# Side-chain swaps in a minibinder against a DUF3081 protein

This site on a DUF3081 domain-containing protein from Gammaproteobacteria posed a mixed chemical problem. Nonpolar side chains lay between charged helical residues and glycine-containing stretches, so a binder had to cover greasy surface while accommodating polar groups. All structures and binding changes described here were predicted by computation, and none was observed experimentally.

Target sequence: MQNLIDAKLLLKVFGIIEQQGQAAITPVGNGFEFKGMQVATGFDGYDLYFFAAGMTLTLGFHQKYHLDATTEQQVDQFIQTLKKIAA

Starting 90-residue minibinder: GDEEYRREIRGYAEQATAIAQEAVRIADESPPNPRATELLIATWFYKVRAVQLQALVGREDGARLVRDARRNLEQARESFRQMREVLAAQ

Predicted structure:
Amino acid sequence: MQNLIDAKLLLKVFGIIEQQGQAAITPVGNGFEFKGMQVATGFDGYDLYFFAAGMTLTLGFHQKYHLDATTEQQVDQFIQTLKKIAA
Amino acid sequence: GDEEYRREIRGYAEQATAIAQEAVRIADESPPNPRATELLIATWFYKVRAVQLQALVGREDGARLVRDARRNLEQARESFRQMREVLAAQ
Repeated sequence: MQNLIDAKLLLKVFGIIEQQGQAAITPVGNGFEFKGMQVATGFDGYDLYFFAAGMTLTLGFHQKYHLDATTEQQVDQFIQTLKKIAA
Repeated sequence: GDEEYRREIRGYAEQATAIAQEAVRIADESPPNPRATELLIATWFYKVRAVQLQALVGREDGARLVRDARRNLEQARESFRQMREVLAAQ
């Protein structure tokens, strides 16, 4: 499940939320919220965080991401949220 | 003063952001390429670092923060240039 999400989609969504979203306090610090997703950068600037539907995706410098989903349905839900924002 | 430093850093951060957004657009329009994706992510993180420096004004040396913001913008430019070269060569 870890390789189903395109890094290009993640960065596109991050940019949209950062530009069009409202300031928000996320679990990892200050960030932005737009259309049901919050984004933030990690404290040291090495990770990007995406929060939606109780799930967290972390994107690292080396193209690897980790999504803490436990079911295929949760992964699909997270992907649909990303696609909705990117549209 | 701090207001001038913040304005200068914002200028560099805005330029880095424009580069990162253009990089995403170009990569999205191109065939998949692992090296180009690596360079896209690097470009994005340089933009992130430039943007974050604004929050440190008043807490750290402002002149150093301005230099750091400029350095991150130049790094974003270079990684973007390399990304375009990789995509053009495929």

Each variant made one swap in the incumbent, the best design up to that point, and was compared with it.

## 1. F45N

With F45N in the binder's second helix, predicted binding was weaker. Phe45 had rested against target Gly45, Tyr46, Asp47, Leu48, Gly60 and Phe61, whereas asparagine only grazed part of that patch. New hydrogen bonds elsewhere, to target Lys8 and Tyr46, apparently could not make up for the ring.

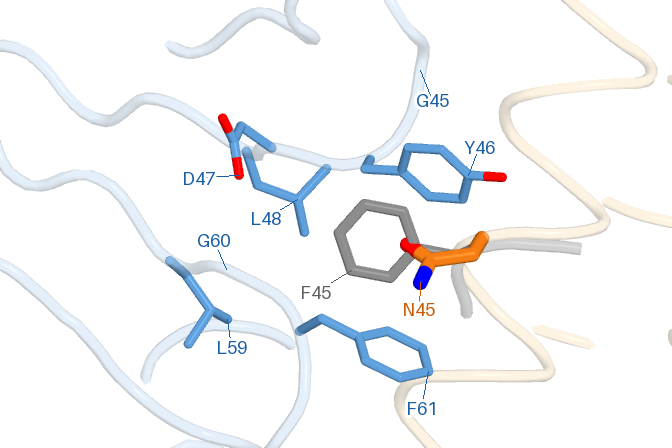
F45N, with the old side chain gray, the new one orange and target residues, including Tyr46 and Phe61, blue. In every panel, a dashed line is a polar contact in that particular model; the text counts only contacts that most of the models share.

## 2. S30Q

The loop swap S30Q was predicted to be neutral. Serine and glutamine alike only brushed target Lys8, so the extra length added little. The starting design remained the incumbent.

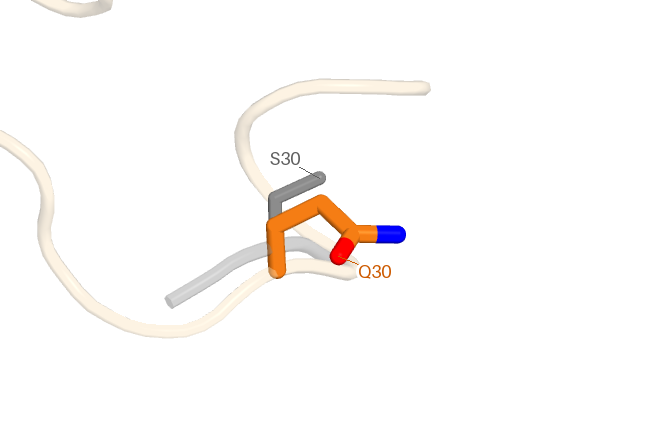
S30Q, with no target residue near enough to be drawn.

## 3. V48I

V48I, in the second helix, ranked about level and was not kept. Isoleucine preserved valine's contact with target Thr41 and also reached target Leu48, suggesting room for another carbon but little reward for it.

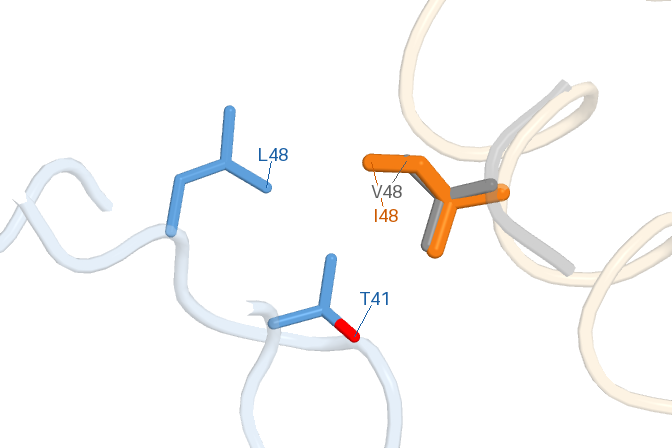
V48I beside target Thr41 and Leu48.

## 4. A27W

The first-helix variant A27W was expected to be a weaker binder. Ala27 had sat against target Lys8 and hydrogen-bonded to it through the backbone. Tryptophan could not be placed reliably, so crowding by its large ring was only a possible explanation.

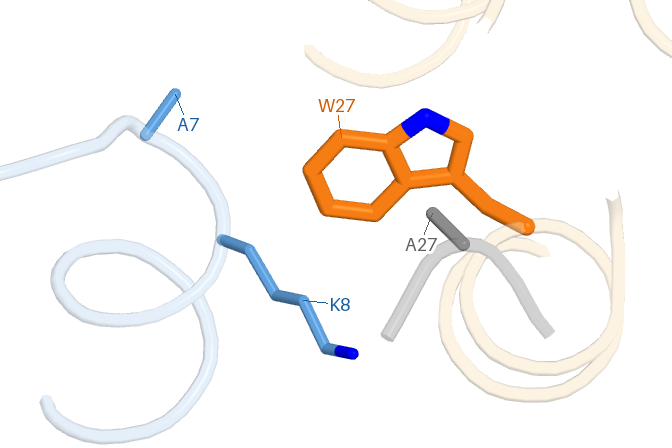
A27W near target Ala7 and Lys8.

## 5. Q52N

Q52N, in the second helix, came out far ahead in the prediction and became the incumbent. Both amides hydrogen-bonded to target Thr41, so the contacts did not explain the large gain. Asparagine, shorter by one methylene, may have made the bond with better geometry or less loss of freedom.

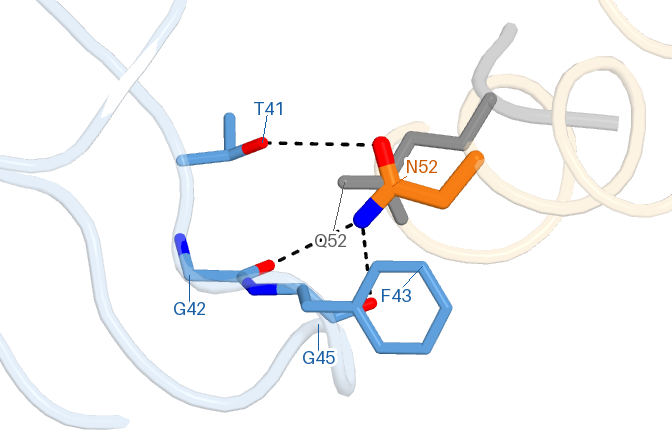
Q52N with target Thr41, Gly42, Phe43 and Gly45.

## 6. I41T

Predicted binding was stronger with I41T in the second helix, and the swap was carried forward. Binder Ile41 had touched target Phe61 and Gln63, while threonine retained only Gln63. Elsewhere, binder Asp28 gained contact with target Lys12, and binder Arg49 lost contact with target Tyr46. A smaller, polar residue may have suited the neighboring glutamine better.

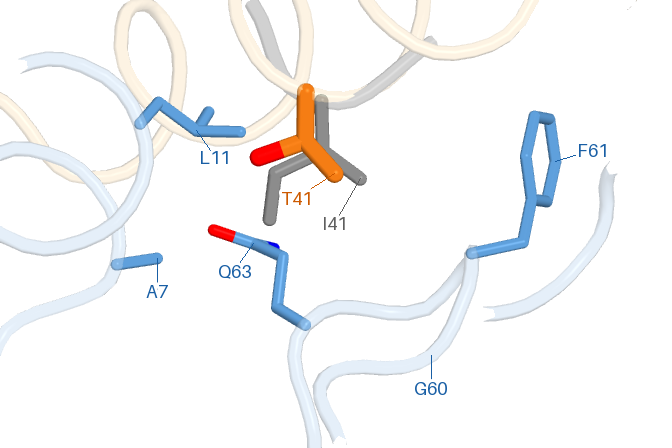
Binder swap I41T among target Leu11, Phe61 and Gln63.

## 7. F45H

F45H ranked far worse. Histidine hydrogen-bonded to the backbone of target Tyr46 and Gly60, but its packing shrank to Gly60 and Phe61. As with asparagine, polar bonds seemed a poor exchange for phenylalanine's broad nonpolar coverage, perhaps because polar groups must shed water to make them.

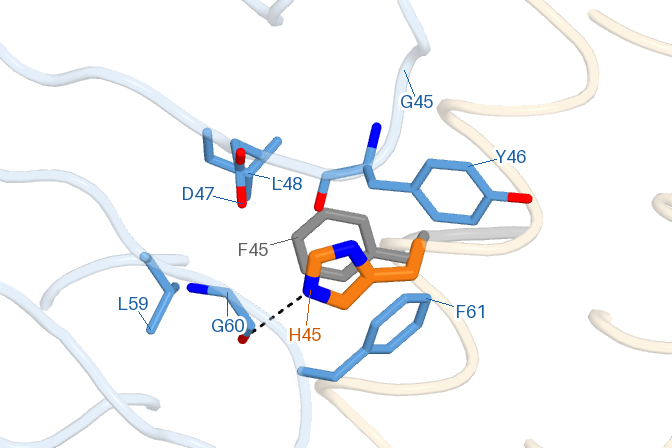
F45H with target Tyr46, Gly60, Phe61 and their neighbors.

## 8. D28A

D28A, in the first helix, was predicted to be deleterious. Asp28 had lain against target Lys12 and formed a salt bridge with it, whereas alanine only skimmed target Lys8. Losing the charge pair was the likely cost, despite a new contact between binder Gln21 and target Gln19.

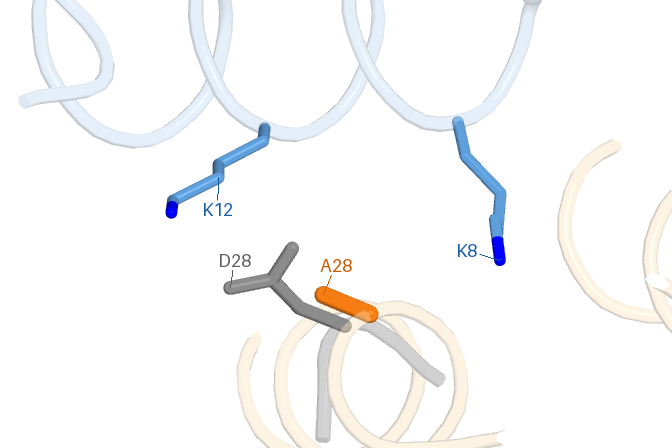
D28A alongside target Lys8 and Lys12.

## 9. W44R

The second-helix swap W44R made predicted binding far weaker. Tryptophan had covered Leu11, Phe14 and Gly15 on the target helix, and arginine's position was uncertain. A flexible, charged chain was probably ill suited to this nonpolar surface.

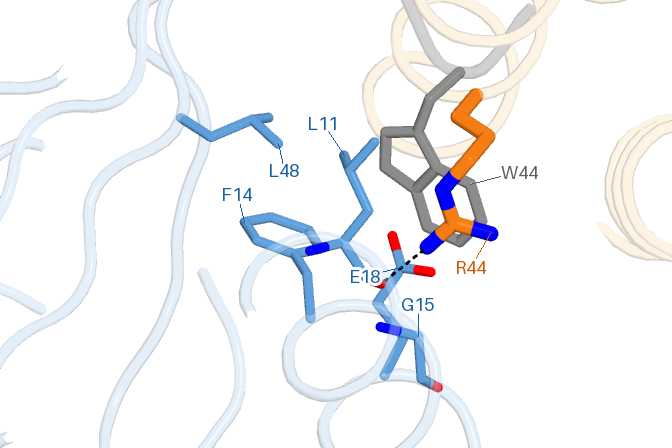
W44R with target Leu11, Phe14, Gly15, Glu18 and Leu48.

## 10. V24D

V24D, in the first helix, left predicted binding about the same and was not adopted. Valine had leaned on target Leu11 and Lys12, which aspartate scarcely reached. Either that packing contributed little, or attraction to the nearby lysine offset its loss.

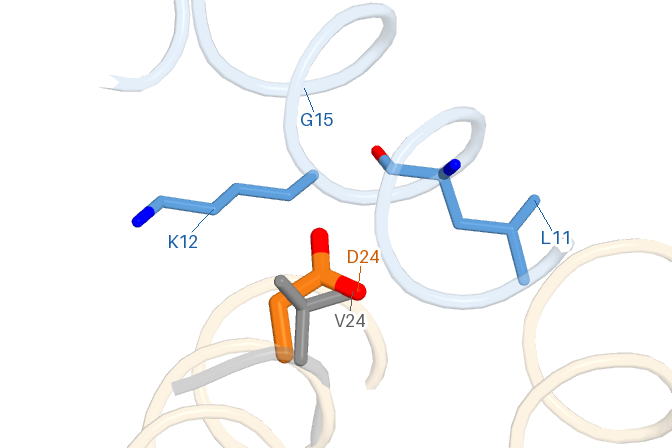
V24D near target Leu11, Lys12 and Gly15.

## 11. F45T

F45T came out far behind in the prediction. Of the whole patch that phenylalanine had covered, threonine kept only a faint contact with target Gly45. Together with the asparagine and histidine variants, this suggested that the position needed both size and nonpolar character.

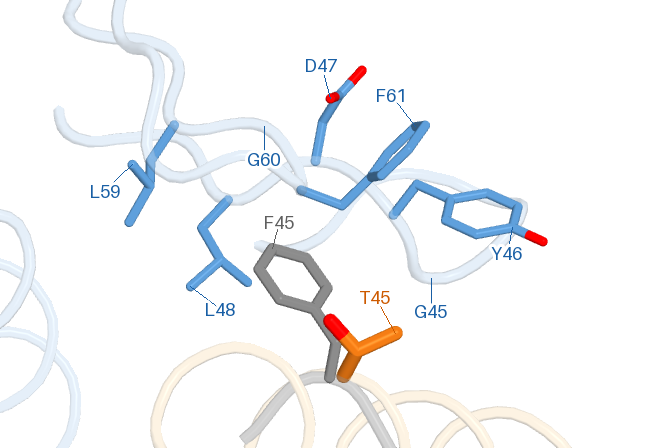
F45T with the target segments Gly45 to Leu48 and Leu59 to Phe61.

## 12. K47H

K47H, in the second helix, ranked worse. Lysine's salt bridge to target Glu18 gave way to a marginal contact. Histidine is shorter and mostly uncharged at neutral pH, which probably made it a poorer partner for the carboxylate.

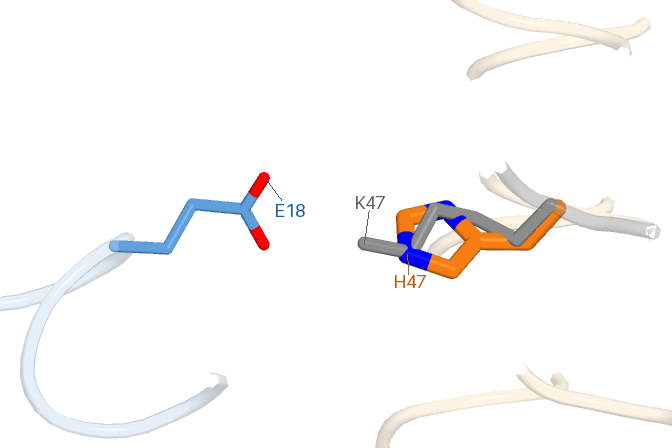
K47H and target Glu18.

## 13. A27E

A27E was expected to give a weaker binder. Glutamate kept the backbone hydrogen bond to target Lys8 and added packing against it, so the contacts offered no clear reason. Since tryptophan also fell behind here, alanine's small size or its strong helix preference may have mattered.

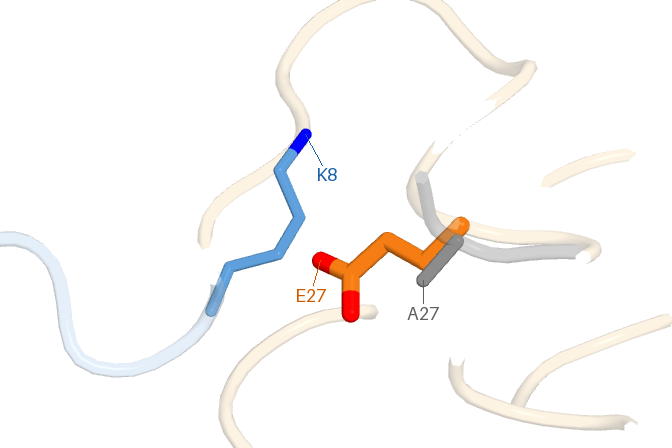
A27E beside target Lys8.

## 14. R49V

Predicted binding was weaker after R49V in the second helix. Arginine had reached across to Gly45 in a target loop, which valine hardly met. Shorter reach was a plausible cause, as was the poorer fit of a beta-branched residue in a helix.

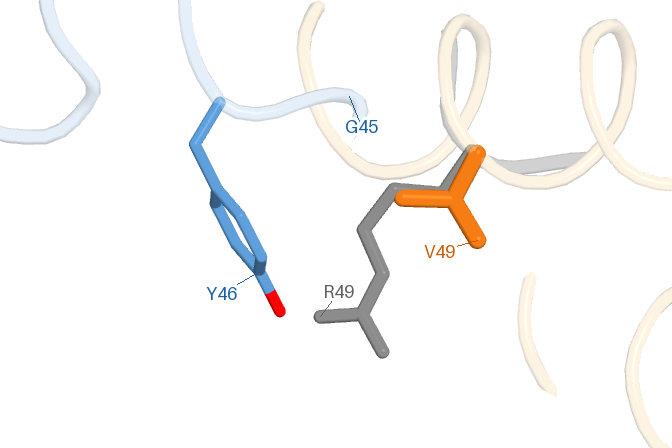
R49V near target Gly45 and Tyr46.

## 15. K47Y

K47Y was predicted to be strongly deleterious. Tyrosine replaced the salt bridge to target Glu18 with a hydrogen bond, and new contacts from binder Thr37 to target Ala7 and Lys8 did not compensate. Read alongside K47H, this pointed to a need for positive charge opposite the glutamate.

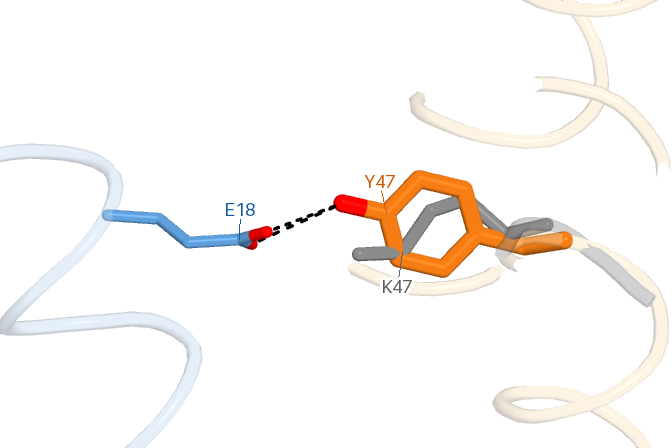
K47Y with target Glu18.

## 16. W44F

W44F ranked better and became the incumbent. Phenylalanine kept tryptophan's contacts with target Leu11, Phe14 and Gly15 and added Leu48. Binder Gln21 and Arg49 gained contacts with target Gln19 and Tyr46, respectively, while binder Val24 lost target Leu11 and binder Phe45 lost target Gly45. The smaller ring may have seated better while preserving the nonpolar face that arginine lacked.

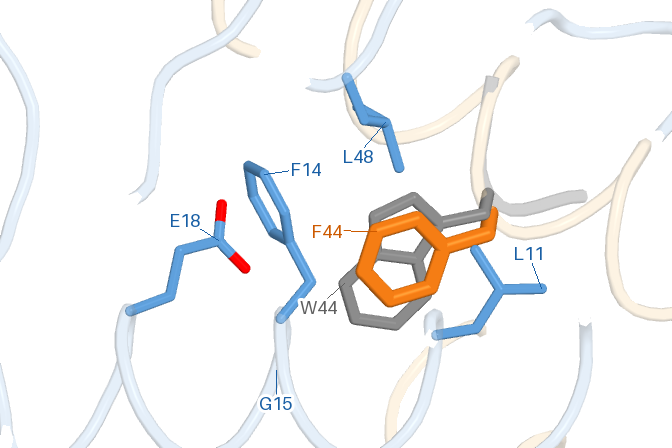
W44F among target Leu11, Phe14, Gly15, Glu18 and Leu48.

## 17. Q21R

Q21R, in the first helix, was predicted to be neutral, leaving the incumbent in place. Arginine maintained glutamine's contact with target Gln19 and added a hydrogen bond to it. Competition from water may have left that bond with little net value.

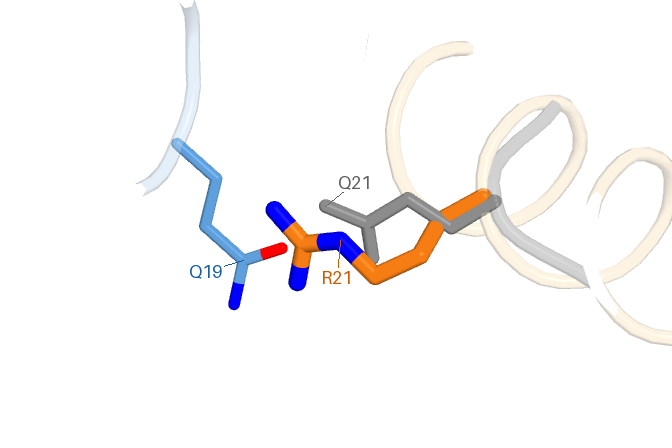
Q21R next to target Gln19.

## The final design

The best design combined Q52N, I41T and W44F. It ranked far better than the start, and its interface was predicted with confidence.

Final sequence: GDEEYRREIRGYAEQATAIAQEAVRIADESPPNPRATELLTATFFYKVRAVNLQALVGREDGARLVRDARRNLEQARESFRQMREVLAAQ

In this model, binder Asn52 hydrogen-bonded to both target Thr41 and the backbone of target Gly42, a possible clue to its advantage. Binder Arg49 bonded to the backbone of target Gly45, and binder Thr41 touched target Leu11, Phe61 and Gln63.

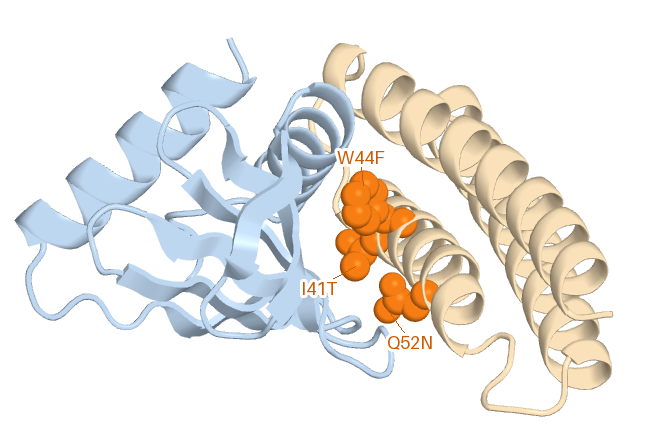
The final complex, with the target pale blue, the binder pale orange and side chains that differ from the start as orange spheres.

## What this target wants from a binder

The predictions favored two adjacent nonpolar rings on the binder's second helix: Phe44 against target Leu11, Phe14, Gly15 and Leu48, and Phe45 across target Tyr46 to Leu48, Gly60 and Phe61. Around them, they favored salt bridges from binder Lys47 to target Glu18 and from binder Asp28 to target Lys12. Compact polar residues suited binder positions 52 (asparagine) and 41 (threonine), with small alanine preferred at 27 and long arginine at 49.

The predictions disfavored smaller polar residues at binder position 45, arginine at 44, larger residues at 27, valine at 49 and the loss of either salt bridge. The swaps tried at binder positions 21, 24, 30 and 48 made little difference, and an added contact or hydrogen bond was not by itself a reliable sign of stronger predicted binding.